The binder covered two adjoining surfaces of the target, a TonB C-terminal domain-containing protein from unclassified Flavobacteriaceae. One was a helical face of mixed charged and nonpolar residues, and the other comprised neighbouring strands with exposed backbone. The starting design, a 68-residue minibinder, laid helices against the first and its C-terminal strand along the second.

Target sequence: MTCFFSCKYFTKQKIDTTRLDSISFTSVDKYPSFKVCDSVFEKNEKRDCFRMTIHREITRSLATYEIKVKKEIDEVIQVVITINSDKNIVLTSIEASQDIYREIPDIEIIIKKAIADLPEVFPAIKKSIPVTSEYMLPIRIKLKNQTPK

Starting binder sequence: NLKELFEEMVEIADSDEPIDVEKYLKLLDEFTKEYYKKKRSEKGLSKEDEEVLSKFFNMIFVLKVKLN

Co-folded model of the target and the binder:
């Protein structure tokens, strides 16, 4: 039974692969944050400030590309980043169909640059100690400039 | 109102036209401000507002591609 990892990994599967709020399940005292969120004091508002800031900065970076594909694509890919306790942000994984890799062979490079362009991040804190955490970024890859229909 | 701002952002993201990034980011700034205003209000976020936020946080801005 390949699920066996089963009972041990049930919680891990729910936390690590499918949600934007995976950090909240790690029981941190402070979520990761950006300097722009220093003026936001409430814990949940700071978390949401972090999420909105990532959305803003990833959108800005991705908008600089014009990618040509050979077939229609409309897919949400799952990108996982790791926010290390030493402030380093790295790309952990991209969960995407084979069509994405075939049509956009540079997808990993594009996403790595978007991550590298993020402002300085402050890692999550648990019991006064910086901790490493993961964050999921769903990215919709969608065809533009279709006139018919 | 959060729903209207979100729908304008989605319209830009789903449009057949090239994305007007400056307009989109301005809407995102307004959305962010409206979020804090409502969250701090006595009534807080409505159920509809919560649904809008859930959709927003599950959707990151579109990677633009063209059919070749």

All structures and binding effects described here came from computation rather than measurement. Each mutant was made from the current lead, initially the starting design, and compared with it. Mutations always refer to the binder.

The first mutant combined F56S, F57W and L67A. Phe56 had rested on target Met52 and His55, Phe57 on target Asp48, Arg51 and Met52, and Leu67 on target Lys70, Lys71 and Leu143. The set was predicted to be tolerated, and the lead was unchanged. Trp57 kept the same partners, whereas Ser56 and Ala67 only grazed the target, suggesting that bulk at those two positions was dispensable.

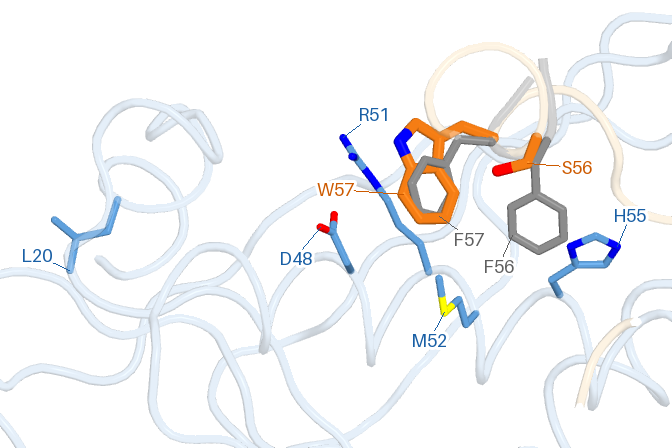
F57W and F56S near target Asp48, Arg51, Met52 and His55, with old side chains gray, new ones orange and target residues blue. In every panel, a dashed line is a polar contact in that particular model; the text goes by what most predictions agree on, which may be fewer bonds.

P18D replaced a loop proline that had no steady target contact. This mutant outperformed the starting design in silico and became the current lead. Asp18 lay against target Lys144, while binder Asp16 gained a salt bridge to target Lys142 and binder Phe61 a backbone hydrogen bond to target Pro138. Releasing the proline's constraint may have let this acidic loop settle against the basic strand.

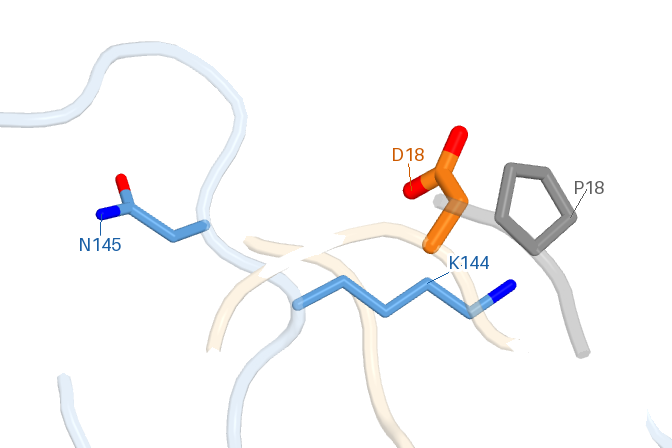
P18D beside target Lys144 and Asn145.

L28D and L63N were tested together. Leu28 had touched target His55 and Arg56; Leu63 had packed against target Leu62, Ile67 and Ile141 and paired its backbone with target Arg140 and Lys142. The combination was predicted to be severely damaging. The pose shifted, Asn63 lost both packing and pairing, and Asp28 bridged to target Arg56 as binder Asp29 let go. A polar amide probably suited the nonpolar site at position 63 poorly, although neither mutation was isolated.

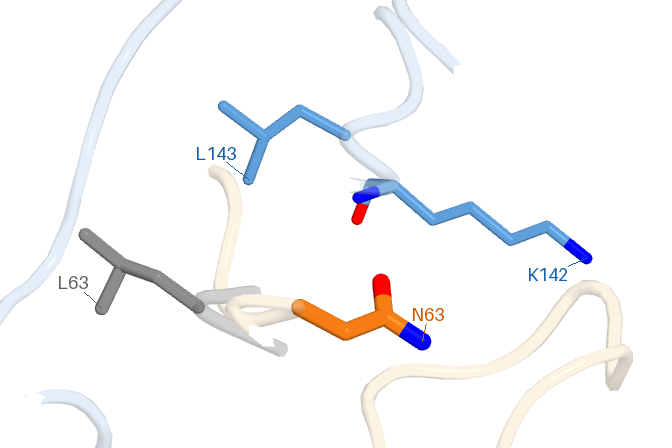
L63N near target Lys142 and Leu143, with the old binder laid onto the new pose.

Another mutant carried A13V, Y35F and V65I. Ala13 had brushed target Lys142, and Tyr35 had hydrogen-bonded to target Asp48. Val65 had sat among target Ile67, Val69, Ile141 and Leu143, its backbone bonded to target Lys142 and Lys144. Together they were predicted to impair binding greatly. Phe35, lacking the hydroxyl, retained only target Met52, and Ile65 lost the backbone bonds and much of the packing. Either loss could have been responsible.

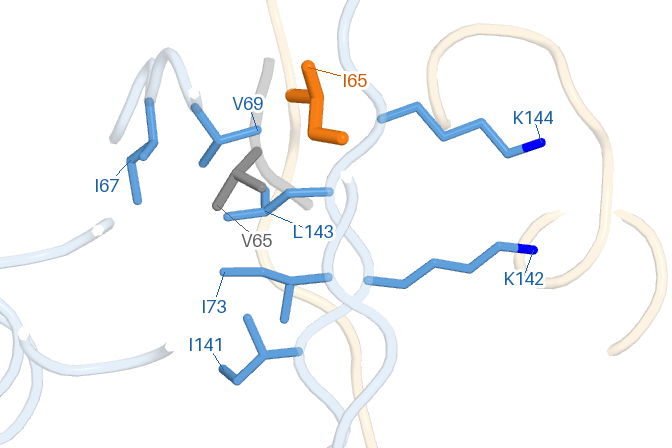
V65I among target Ile67, Val69, Ile141 and Leu143.

V65A shrank the same valine and was paired with Y36N, at a tyrosine lying against target Val40 and Glu45. This mutant was inferior by the score. Asn36 made no steady contact, and Ala65 kept target Ile67 and Leu143 but lost the backbone bonds. Since both larger and smaller replacements coincided with lost strand pairing, valine may have fitted especially well, though other mutations accompanied both.

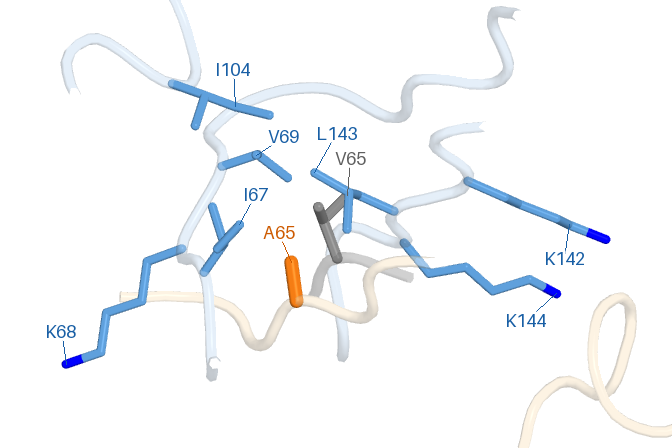
V65A near target Ile67, Val69 and Leu143.

F56M alone changed the phenylalanine that lay on target Met52 and His55. It was predicted to be harmless, and the lead was retained. Met56 scarcely reached target His55, supporting the inference that the ring contributed little.

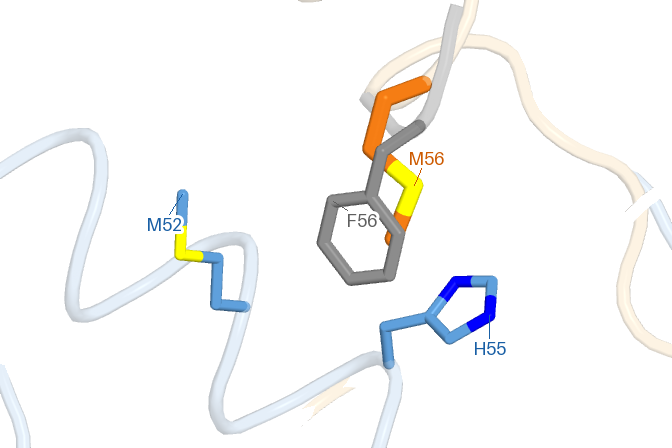
F56M beside target Met52 and His55.

A13Y and D14E altered the first helix, where Ala13 had skimmed target Lys142 and Asp14 had formed a salt bridge with target Arg140. The pair was predicted to be advantageous and was carried forward. Tyr13 reached target His55 and Thr59, hydrogen-bonding to the latter, while Glu14 lost the bridge. The added aromatic surface was a plausible source of the gain, but was not tested separately.

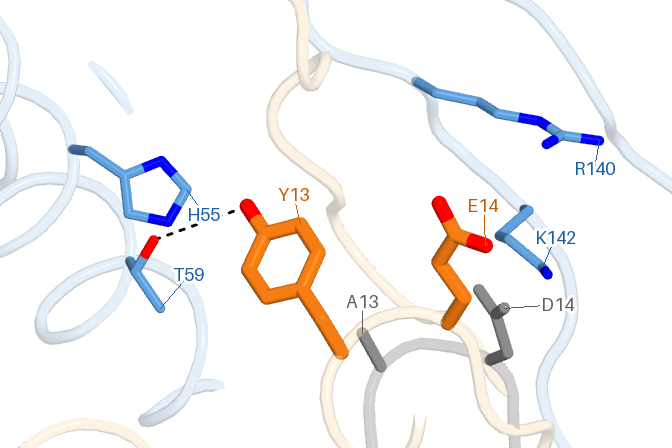
A13Y and D14E with target His55, Thr59, Arg140 and Lys142.

F31I, R40V and N68L followed. Phe31 had packed against target Met52, Arg40 had made a salt bridge with target Glu45, and Asn68 had touched target Lys68 and paired with the backbone of target Val69. The mutant underperformed badly in silico. Leu68 preserved the terminal contacts, but Ile31 and Val40 had no steady partners, and binder Tyr13 left the target helix. The lost nonpolar cover and charge pairing seemed the likelier causes.

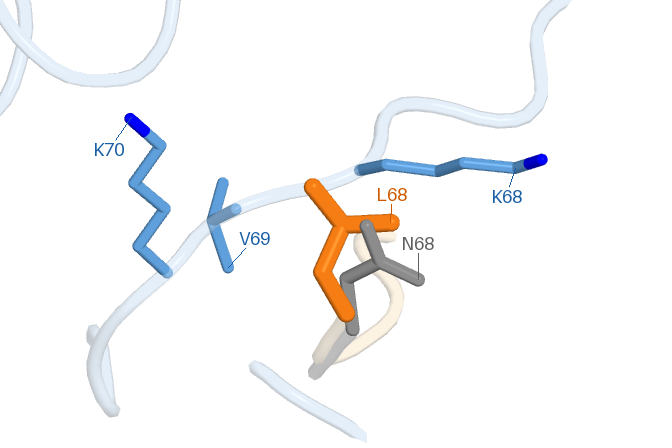
N68L beside target Lys68, Val69 and Lys70.

D18H, K39R and R40H changed charged residues. Asp18 had by then formed a salt bridge with target Lys144, despite lying near the like-charged target Glu66; Lys39 had rested on target Glu45, and Arg40 had bridged to it. These mutations were predicted to be harmful. Arg39 bridged to target Glu42, Glu45 and Asp48, and His40 hydrogen-bonded to target Glu45, but His18 disengaged and binder Tyr13 and Asp16 lost contacts. The new salt bridges apparently did not offset the losses.

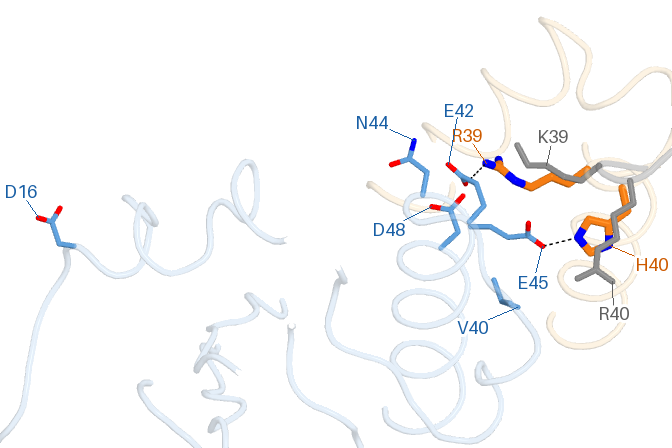
K39R and R40H near target Glu42, Glu45 and Asp48.

Y13S and D18P were combined with L45F. Tyr13 had engaged target His55 and Thr59, Asp18 had engaged target Lys144, and Leu45 had no steady partner. The result was inferior to the current lead by the score. None of the new residues held a contact, so the decline probably reflected the undoing of earlier gains.

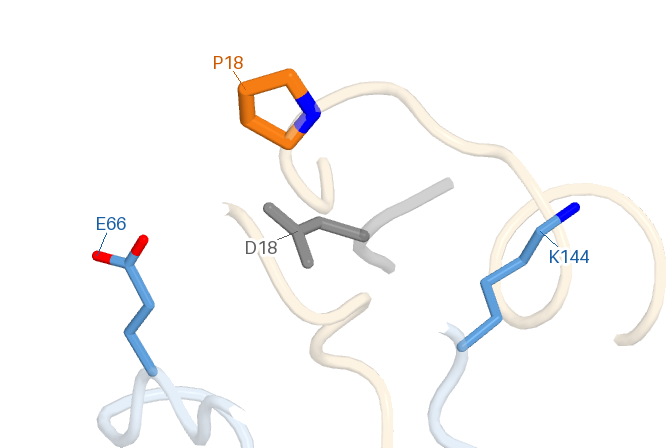
D18P near target Glu66 and Lys144.

E14N and D29W each removed an acid: Glu14 had only brushed target Lys142, while Asp29 had formed a salt bridge with target Arg56. Binding was predicted to be strongly impaired. Asn14 remained marginal, Trp29 hardly reached the arginine, and binder Tyr13 again left the target helix. Loss of the charge partner for target Arg56 was the more evident explanation, although it was not isolated.

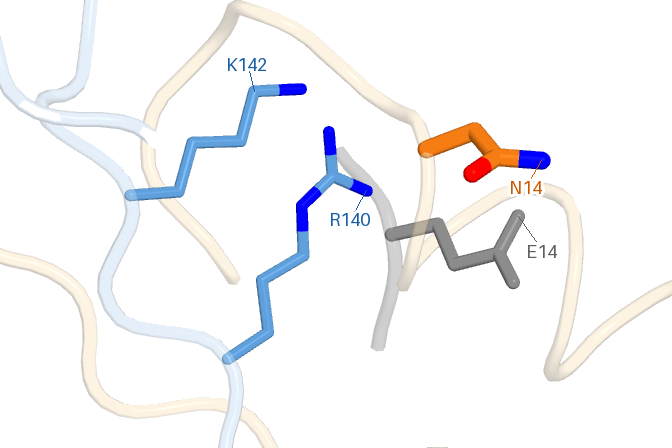
E14N near target Arg140 and Lys142.

L53V and L67K replaced leucines, the former grazing target Met52 and the latter lying on target Val69, Lys70 and Lys71. The mutant performed about equally in silico and was not adopted. Val53 had no steady contact, while Lys67 touched target Lys70 and Leu143 and made a backbone hydrogen bond to target Gln146. Position 67 was perhaps exposed enough to accommodate a charge.

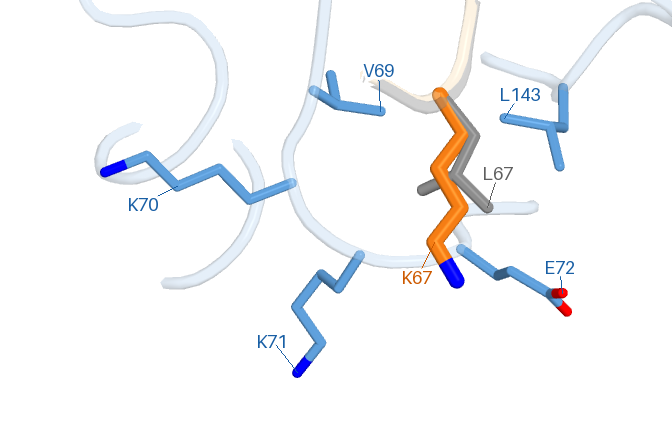
L67K near target Lys70, Lys71 and Leu143.

T32V altered a residue resting on target Met52, and the accompanying L63E altered the strand leucine held by target Leu62, Ile67 and Ile141. The mutant was far inferior by the score. The binder adopted a different pose, with Val32 still on target Met52 but Glu63 against target Phe25 and Tyr135. As with asparagine, the nonpolar site probably disfavored a polar group, here one whose charge would be costly to bury.

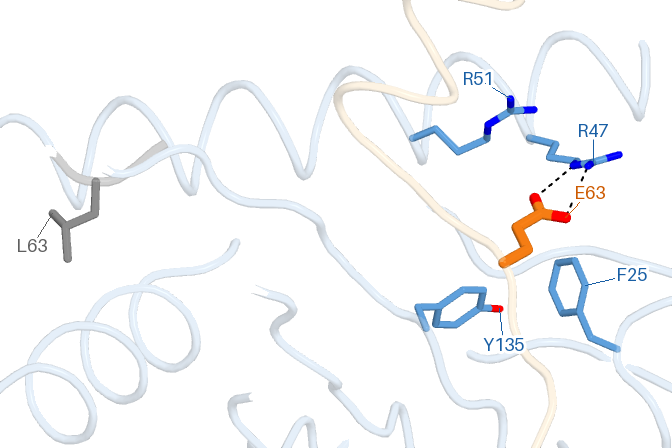
L63E near target Phe25 and Tyr135, with the old binder laid onto the new pose.

I19F, K55Q and I60P came next. Ile19 and Lys55 had no steady contacts in the current lead, and Ile60 had packed against target Pro138, Ile139 and Arg140. The trio was predicted to improve binding and became the current lead. Phe19 reached target Thr59 and Ala63, Pro60 added target Val76, and Gln55 stayed clear. Binder Tyr13 moved from the target helix to target Arg140, which also gained a salt bridge from binder Glu14. Added packing and a stiffer loop before the strand may both have helped.

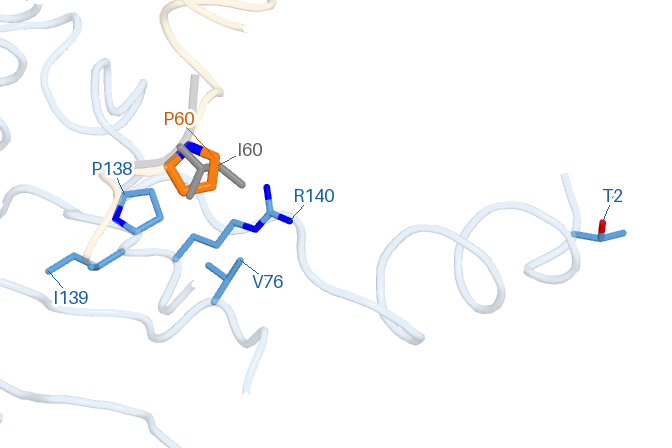
I60P with target Val76, Pro138, Ile139 and Arg140.

D18V and L67M replaced the aspartate bridging to target Lys144 and the leucine on target Lys70 and Lys71. They were predicted to be tolerated, without displacing the lead. Val18 merely brushed target Asn145, while Met67 extended to target Glu72 and Leu143. The salt bridge thus seemed dispensable in this background, unless the methionine compensated for it.

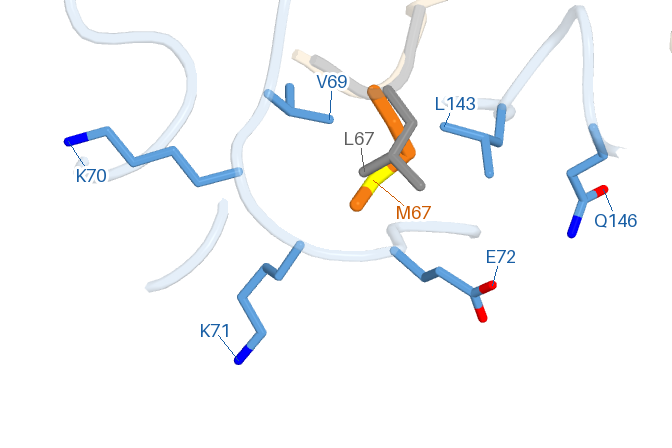
L67M with target Lys70, Lys71, Glu72 and Leu143.

Y13N and E14R, both at residues contacting target Arg140, were joined by F61Q. Phe61 had packed against target Ile54, His55, Ile58 and Leu137 through Ile139, with backbone bonds to target Pro138 and Arg140. The set was predicted to be neutral and was not retained. Asn13 and Arg14 lost the arginine, but Gln61 kept the strand pairing and much of the packing, and hydrogen-bonded to target His55 and Thr59. Those polar partners may have made glutamine acceptable.

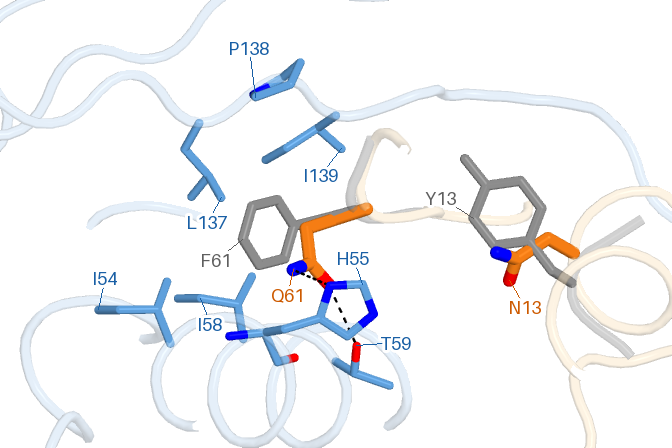
F61Q and Y13N, shown with target Ile54, His55, Ile58, Thr59 and Leu137.

N58Y enlarged a residue with no steady target contact. The mutant was comparable by the score, so the lead stood. Tyr58 only skimmed target Ile15 and Thr17, presumably burying too little surface to matter.

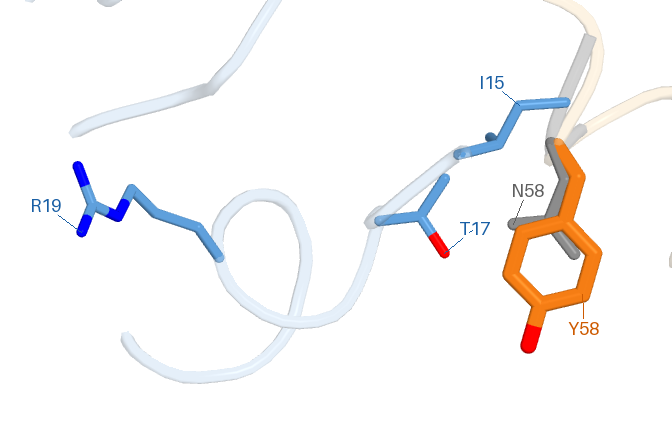
N58Y near target Ile15, Thr17 and Arg19.

Y13E and P60L replaced the tyrosine on target Arg140 and the proline against target Val76 and Pro138 through Arg140. The pair was predicted to be very harmful. Glu13 barely reached target Lys142, Leu60 exchanged target Ile139 for Thr17, and binder Glu14 and Asp16 lost their bonds to target Lys142. Lost loop rigidity or crowded acidic residues may have contributed, but the contacts did not fully explain so large a decline.

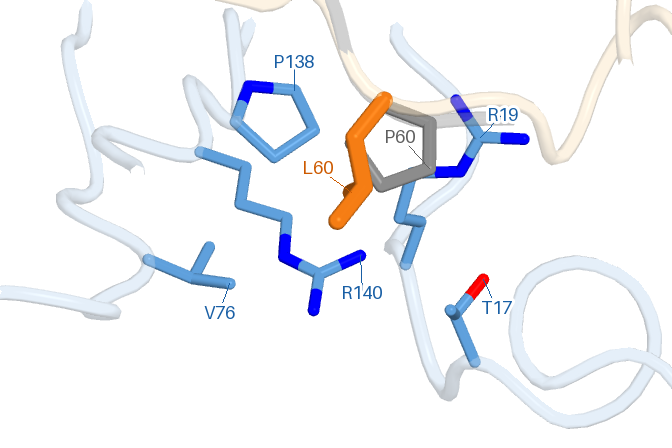
P60L near target Thr17, Val76, Pro138 and Arg140, with the old binder laid onto the new pose.

K66F changed a residue whose backbone paired with target Ile67 and Val69. It made no appreciable difference in silico and was not adopted. Phe66 preserved that pairing and added packing against target Glu66 through Lys68, Lys144 and Gln146, suggesting that the position contributed mainly through its backbone.

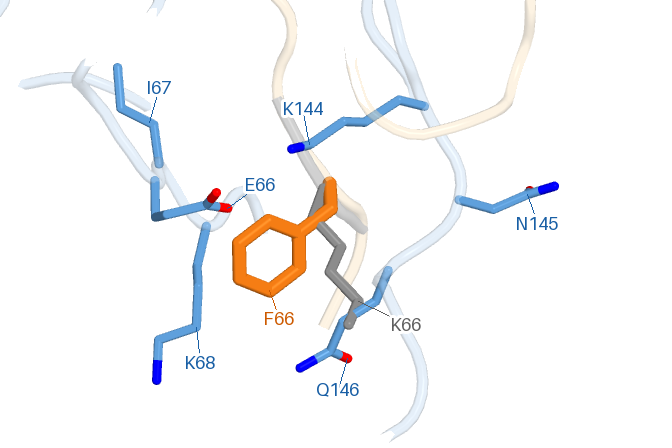
K66F among target Glu66, Ile67, Lys68, Lys144 and Gln146.

The best design overall therefore carried A13Y, D14E, P18D, I19F, K55Q and I60P. It far outperformed the starting design in silico, and its interface was predicted with confidence.

Final binder sequence: NLKELFEEMVEIYESDEDFDVEKYLKLLDEFTKEYYKKKRSEKGLSKEDEEVLSQFFNMPFVLKVKLN

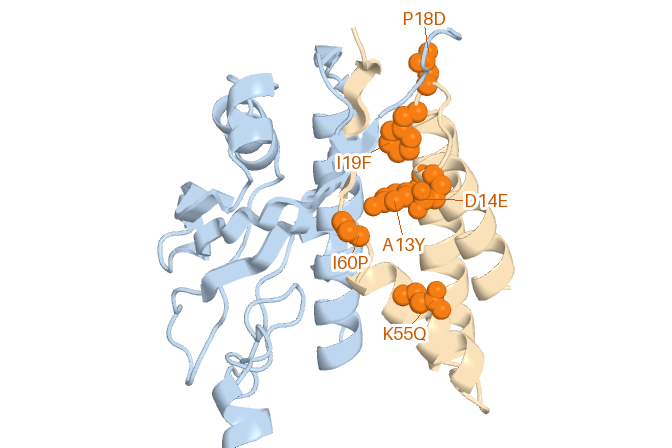
The final complex, with the target pale blue, the binder pale orange and side chains that differ from the start as orange spheres.

The predictions favored a binder strand paired with the target backbone from Pro138 to Lys144 and at Ile67 and Val69. Binder Leu63 and Val65 appeared central, filling the nonpolar surface formed by target Leu62, Ile67, Val69, Ile141 and Leu143. Every mutant with a polar residue at 63 or a resized one at 65 fared worse, although each carried other mutations. Proline was favored at binder position 60, and position 61 accepted phenylalanine or glutamine with its pairing intact.

Along the target helix, the favored designs placed binder Phe19 against target Thr59 and Ala63, and binder Phe31, Tyr35 and an aromatic residue at 57 around target Met52, with the tyrosine hydroxyl reaching target Asp48. Binder Tyr36 covered target Val40 and Glu45. Charges were complementary, with binder Asp29 facing target Arg56 and binder Arg40 facing target Glu45. Tyr13 and the acids at binder positions 14, 16 and 18 suited the target's basic strand, though 13, 14 and 18 proved replaceable in some combinations, and positions 56, 58, 66 and 67 were permissive. Above all, the predictions favored avoiding polar groups in the strand's nonpolar site and preserving the strand pairing and the helical salt bridges, since extra peripheral contacts alone brought little.